Acylphosphatase is a small enzyme that hydrolyses acyl phosphates. Here it is the target of a 122-residue nanobody.

Target sequence: MSDDERATSDDGRVRAHVHVTGRVQGVFYRASTRDAARERGVDGWVRNLDDGRVEAVFEGPGDAVEAMVEWCETGSPAASVEGVDVASEAPEGITGFEIRR

Starting nanobody: QVQLQESGGGLVQAGGSLRLSCAASGRTSSILEMGWFRQAPGKEREFVAAVLWSDGQTYNADSVKGRFTISRDNAKNTVSLQMNSLKPEDTAVYYCAAEAREYVSGLIDDYWGQGTQVTVSS

Predicted complex (target, then binder):
């Protein structure tokens, strides 16, 4: 937590908008995403789409958001991820991580 | 809707065993997966084990592989977690969870039990 190191690792916020394809619904993907994001201090949300994909937004420090995007490639233990599409967006100042409907 | 009721928690000595059960009621025909998560004091919730309804395949977190076994009852509305070789770090509230299709919308949703305390003393 020293000011020279922990507080300055990457103070700039980034935002990633992610779409995940595969067997990703009905496998605890959303719950696992929330747990993983909270563990890493990442804000945003995750939801199931009607077409069977999972959609997520991750906002926070660049290294933490990158870790979440990489996590999505594996997802929850029962998931079978076929693809992760990532788009960068301007941060919106979202706080907390939630599962959306 | 699906309702979940855990049982079997308690106090146990390190090295001992405990068996948790979770009974599902309500619209249980829509269940896709059931499993267990746990939350220790001051920590984020973590996945423990799950069983997928479509093929019966089970999944365990690395931290419990070889020690915990999830199984599905023949009645199909109950899952159990056999916990062997328990360690103090297994101390947590254990939550039963299910993913199931909501009846009206058809959307997949998560359902959670109230949790049962497991305490492993050294």

The site on the target centres on a loop, Q25 to F28, and the helix that follows it, including R30, A31, D35 and R38. Nearby lie R23, a second loop carrying P77 and A78, and the terminal R101. Numbering runs sequentially along each chain, with no antibody scheme, and every change is made in the nanobody. All structures and outcomes here are computed, and nothing about binding has been measured.

Trial 1. What does L52→F do in CDR2?

Result: It is predicted to be damaging. L52 only grazes target R23, G26 and V27, while phenylalanine rests against R23 and V27. Meanwhile, binder E33 loses its hydrogen bond to the target F28 backbone, so the extra bulk may disturb its neighbours.

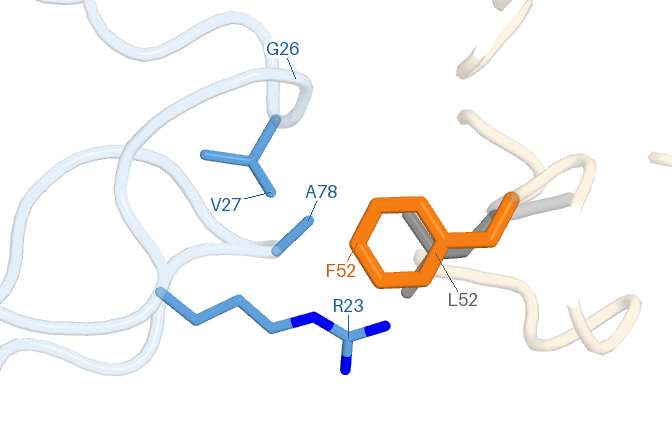
L52→F beside target R23, G26, V27 and A78, with the old side chain gray, the new one orange and target residues blue. Dashes in these pictures mark polar contacts in a single prediction; the text follows the consensus of the predictions, so the two can differ.

Trial 2. How does A97→W fare in CDR3?

Result: The prediction is severely damaging. A97 sits against target F28, and with tryptophan there the complex cannot be modelled with confidence. The small alanine probably leaves room that the target's ring needs.

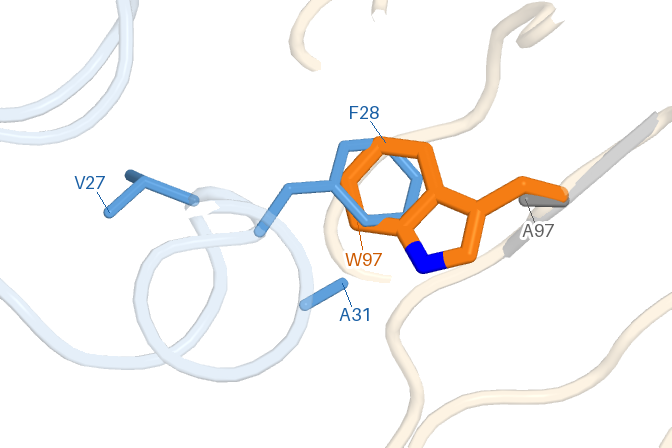
A97→W laid onto the earlier design's pose, with target V27, F28 and A31.

Trial 3. What about L52→P in CDR2 together with I108→L in CDR3?

Result: The pair is predicted to be highly damaging. No reliable pose emerges. In the lead, L52 makes only light contact, while I108 lies against target Q25 and G26 and hydrogen-bonds to R30 through its backbone. Proline could distort CDR2, or leucine could fit poorly, but the two cannot be separated.

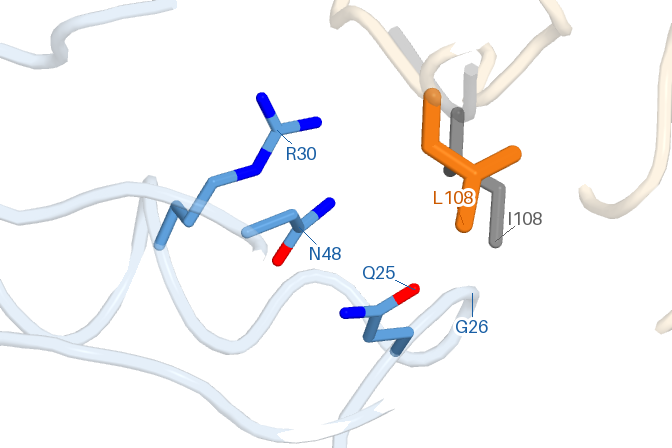
I108→L near target Q25, G26, R30 and N48.

Trial 4. What happens with L32→F in CDR1 plus D110→E in CDR3?

Result: Together they are predicted to be advantageous, and this design becomes the current lead. F32 covers target G26, as leucine did. E110 gives up the aspartate's salt bridge to target R30 and leans on A31, and binder E33 loses its hydrogen bond to the target F28 backbone. These contacts do not readily explain the gain, and neither change can take sole credit.

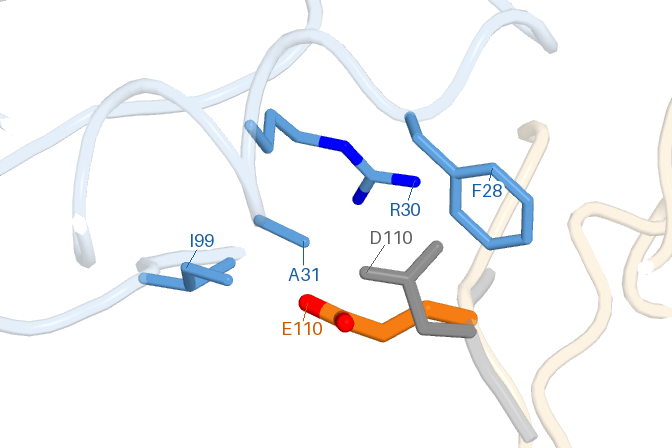
D110→E with target F28, R30, A31 and I99.

Trial 5. What is the effect of G35→I in CDR1?

Result: This change is expected to be severely damaging. Glycine just brushes target F28, whereas isoleucine presses against it. Three binder residues lose contacts: A50 with target F28, E44 with R38 and R45 with D35. The added side chain seems to crowd the ring and shift the wider interface.

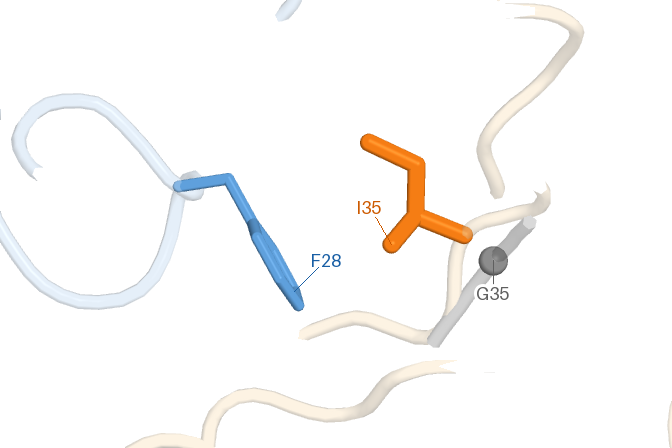
G35→I next to target F28.

Trial 6. How does Y59→W play out in CDR2?

Result: It is predicted to be damaging. Tryptophan keeps the tyrosine's contacts with target P77 and A78 and adds a hydrogen bond to the P77 backbone. The contacts do not account for the decline, a reminder that an extra hydrogen bond need not improve a design.

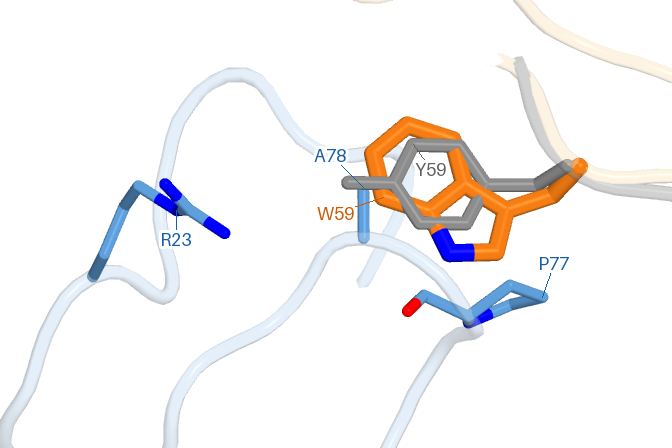
Y59→W with target R23, P77 and A78.

Trial 7. What does L107→R do in CDR3?

Result: Predicted to be advantageous, it joins the current lead. In the previous lead, L107 lies against target D50. Arginine instead skims target R101, and binder I108 loses a backbone hydrogen bond to target N48. No new attraction explains the gain, though a polar residue may suit these charged surroundings better than leucine.

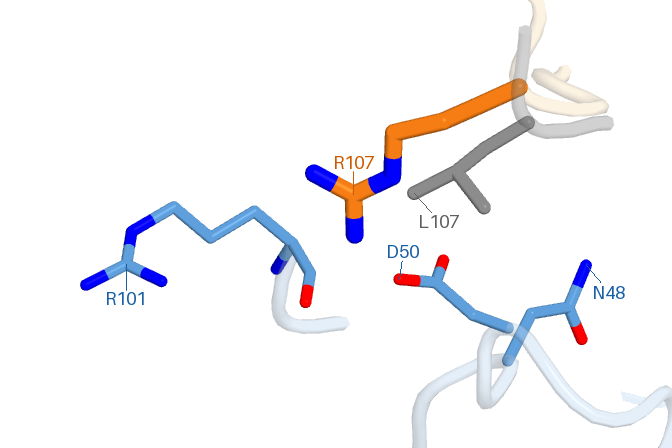
L107→R among target N48, D50 and R101.

Trial 8. Does S29→D matter in CDR1?

Result: The change is predicted to be tolerated, leaving the lead as it is. Neither serine nor aspartate makes lasting contact with the target, which probably explains the indifference.

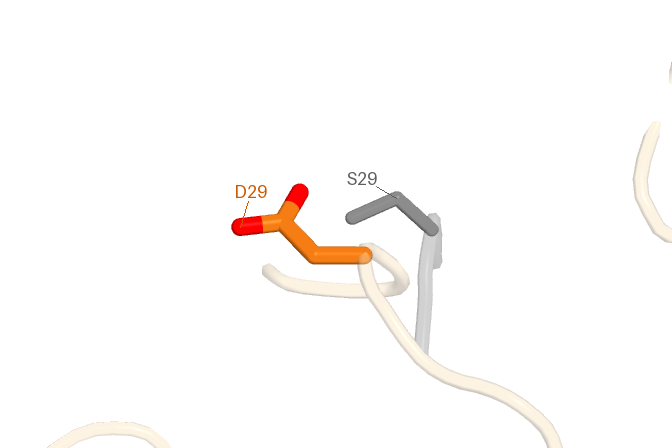
S29→D, with no target residue close enough to draw.

Trial 9. How do L52→D in CDR2 and D109→Q in CDR3 fare together?

Result: The combination is computed to be very damaging. D52 trades leucine's light contacts with target R23, G26, V27 and A78 for a salt bridge to R23. D109 only grazed target R30, and glutamine grazes R30 and R101. Placing a charge beside the nonpolar loop could be costly, as could removing one near two arginines. The blame cannot be assigned.

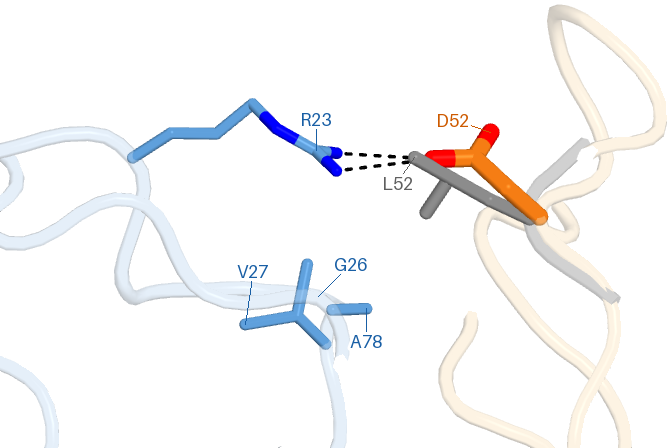
L52→D near target R23, G26, V27 and A78.

Trial 10. What comes of Y59→E in CDR2?

Result: A severely damaging effect is predicted. Glutamate still reaches target A78 but loses P77. Aromatic rings stack well against proline, and a flexible, charged side chain is probably a poor substitute. Since tryptophan also fell short, tyrosine's particular size and shape seem to matter.

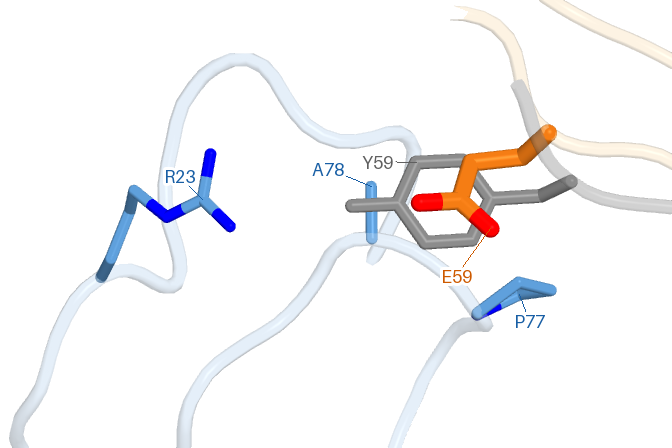
Y59→E with target R23, P77 and A78.

Trial 11. What follows from E33→I in CDR1?

Result: This one is predicted to be advantageous and is carried into the current lead. Isoleucine keeps the contacts with target V27 and F28 and adds G26. Elsewhere, binder E99 loses its hydrogen bond to the target V27 backbone, and binder E110 leaves target A31. E33 had already lost its own hydrogen bond, so replacing an unpaired charge with a hydrophobic side chain plausibly outweighs those losses.

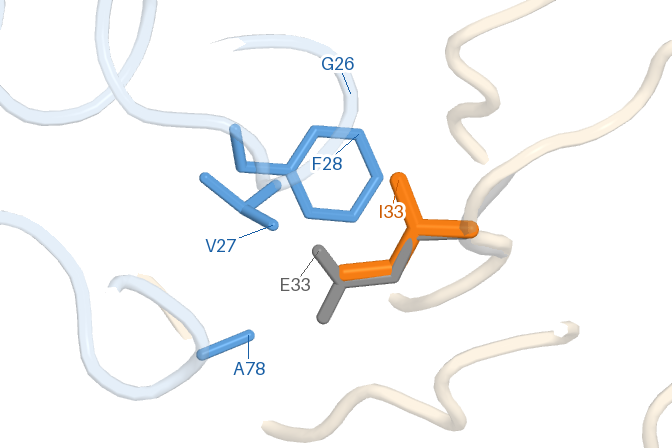
E33→I beside target G26, V27, F28 and A78.

Trial 12. What if R107→D reverses a charge in CDR3?

Result: The reversal is predicted to be tolerated, and the lead keeps arginine. R107 sits near the positive target R101, while D107 sits near the negative target D50, so one like-charge neighbour replaces another. This suggests that the gain over leucine did not depend on a positive charge.

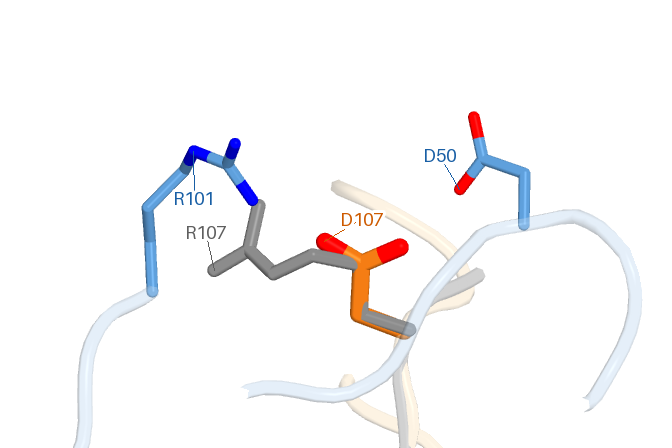
R107→D with target D50 and R101.

Trial 13. How does the design respond to I33→W in CDR1 with Y59→I in CDR2?

Result: The pair is expected to be severely damaging. The lead's I33 covers target G26 to F28 and its Y59 covers P77 and A78, but the variant has no trustworthy pose. Tryptophan may be too large, isoleucine may be unable to replace the ring, or both.

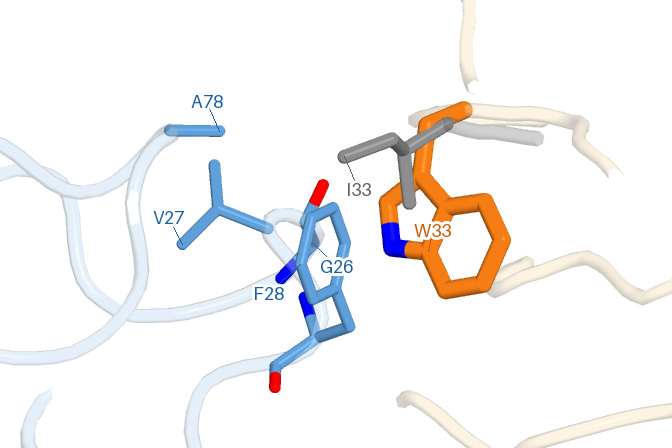
I33→W near target G26, V27, F28 and A78.

Trial 14. What does F32→M do in CDR1?

Result: Methionine is predicted to be tolerated, and F32 stays in the lead. Both side chains rest on target G26, so an aromatic ring appears optional here. Binder Y59 gains a hydrogen bond to target R23 and binder E99 regains one to the target V27 backbone, with no clear benefit.

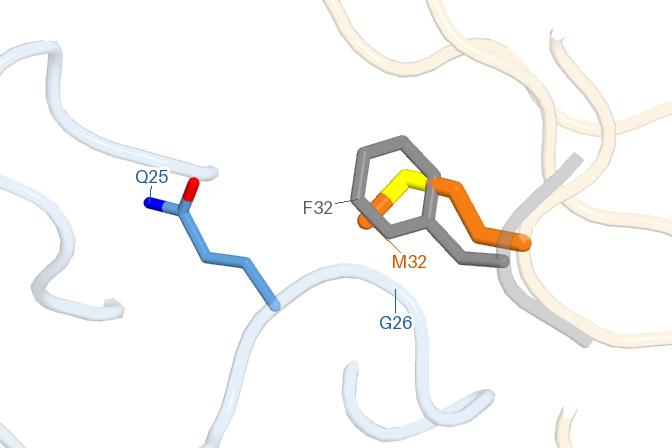
F32→M beside target Q25 and G26.

Trial 15. What about I33→P in CDR1 alongside I108→V in CDR3?

Result: These changes are predicted to be highly damaging. P33 still touches target G26 and F28 but loses V27. V108 keeps the backbone hydrogen bond to target R30 but no longer reaches Q25. Each strips some cover from the target loop, and proline may also strain CDR1, though their shares are unknown.

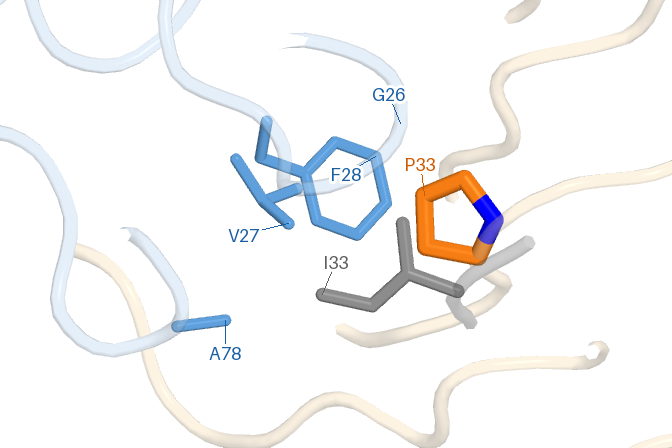
I33→P with target G26, V27, F28 and A78.

Trial 16. How does G35→S fare in CDR1?

Result: It is predicted to be severely damaging. Serine presses on target F28, which glycine only brushed. Binder E99 regains its hydrogen bond to the target V27 backbone, but binder I33, E44 and R45 lose contacts with target G26, R38 and D35 respectively. The resemblance to isoleucine at this position suggests that even a small side chain crowds F28.

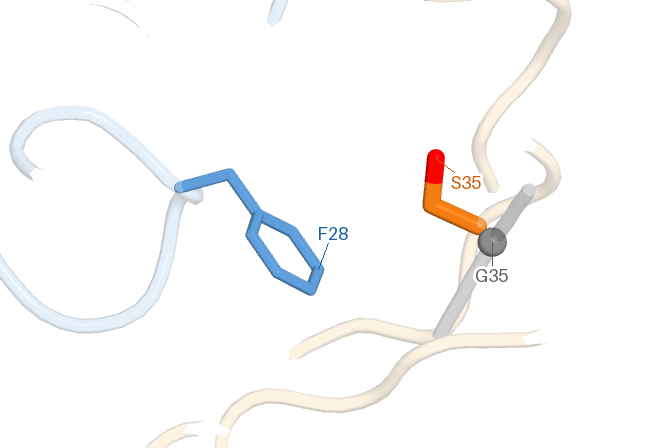
G35→S next to target F28.

Trial 17. What is the effect of I33→V in CDR1?

Result: The prediction is that it is tolerated, and the lead retains isoleucine. Valine touches the same target residues, G26, V27 and F28, so either compact, branched hydrophobic side chain seems to serve.

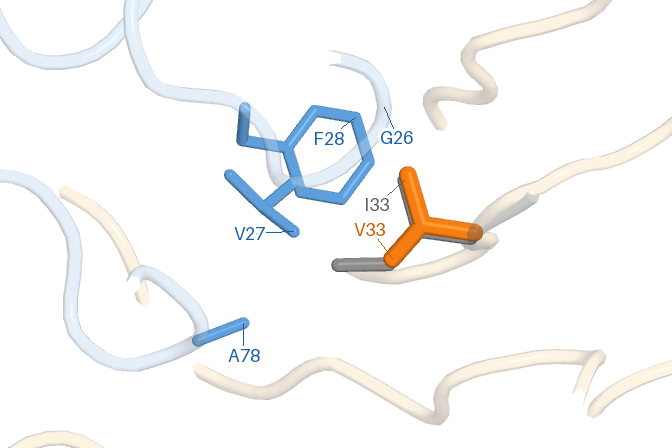
I33→V beside target G26, V27, F28 and A78.

The best design overall is the lead from trial 11, carrying L32→F, E33→I, L107→R and D110→E. It is predicted to be far better than the starting nanobody, and its interface is modelled with confidence.

Final sequence: QVQLQESGGGLVQAGGSLRLSCAASGRTSSIFIMGWFRQAPGKEREFVAAVLWSDGQTYNADSVKGRFTISRDNAKNTVSLQMNSLKPEDTAVYYCAAEAREYVSGRIDEYWGQGTQVTVSS

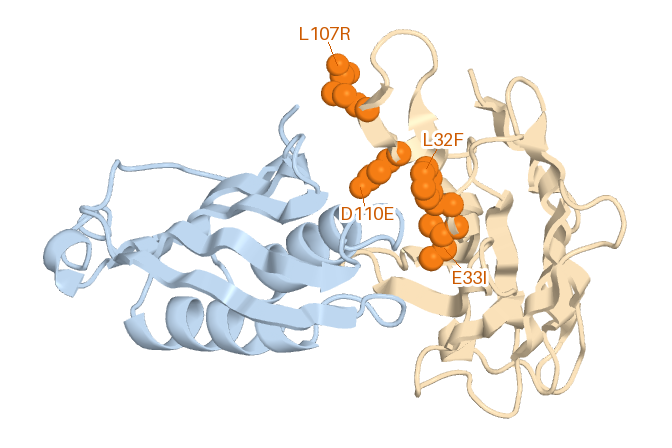
The whole final complex, with the target pale blue, the binder pale orange and side chains that differ from the start as orange spheres.

For this target, the predictions favor a snug, largely nonpolar pocket around its F28. Binder F37, A50 and A97 line that pocket, with isoleucine or valine at 33 and glycine at 35 leaving room for the ring. Phenylalanine or methionine at binder position 32 covers target G26. Tyrosine is preferred at 59, where it meets target P77 and A78, with binder F47 also against P77.

Polar contacts complete the modelled interface. Binder E99 hydrogen-bonds to the target loop's backbone and forms a salt bridge with R30, while binder I108 meets target Q25 and R30. Binder R45 pairs with target D35, and binder D109 with target R101. These were not changed individually, so their importance is inferred from the structure. Binder position 107 accepts either charge.

The predictions argue against a side chain at binder position 35, great bulk at 97, phenylalanine in place of L52, and tryptophan or glutamate in place of Y59. Prolines at 33 and 52 are suspect too, although they were only tried alongside other changes.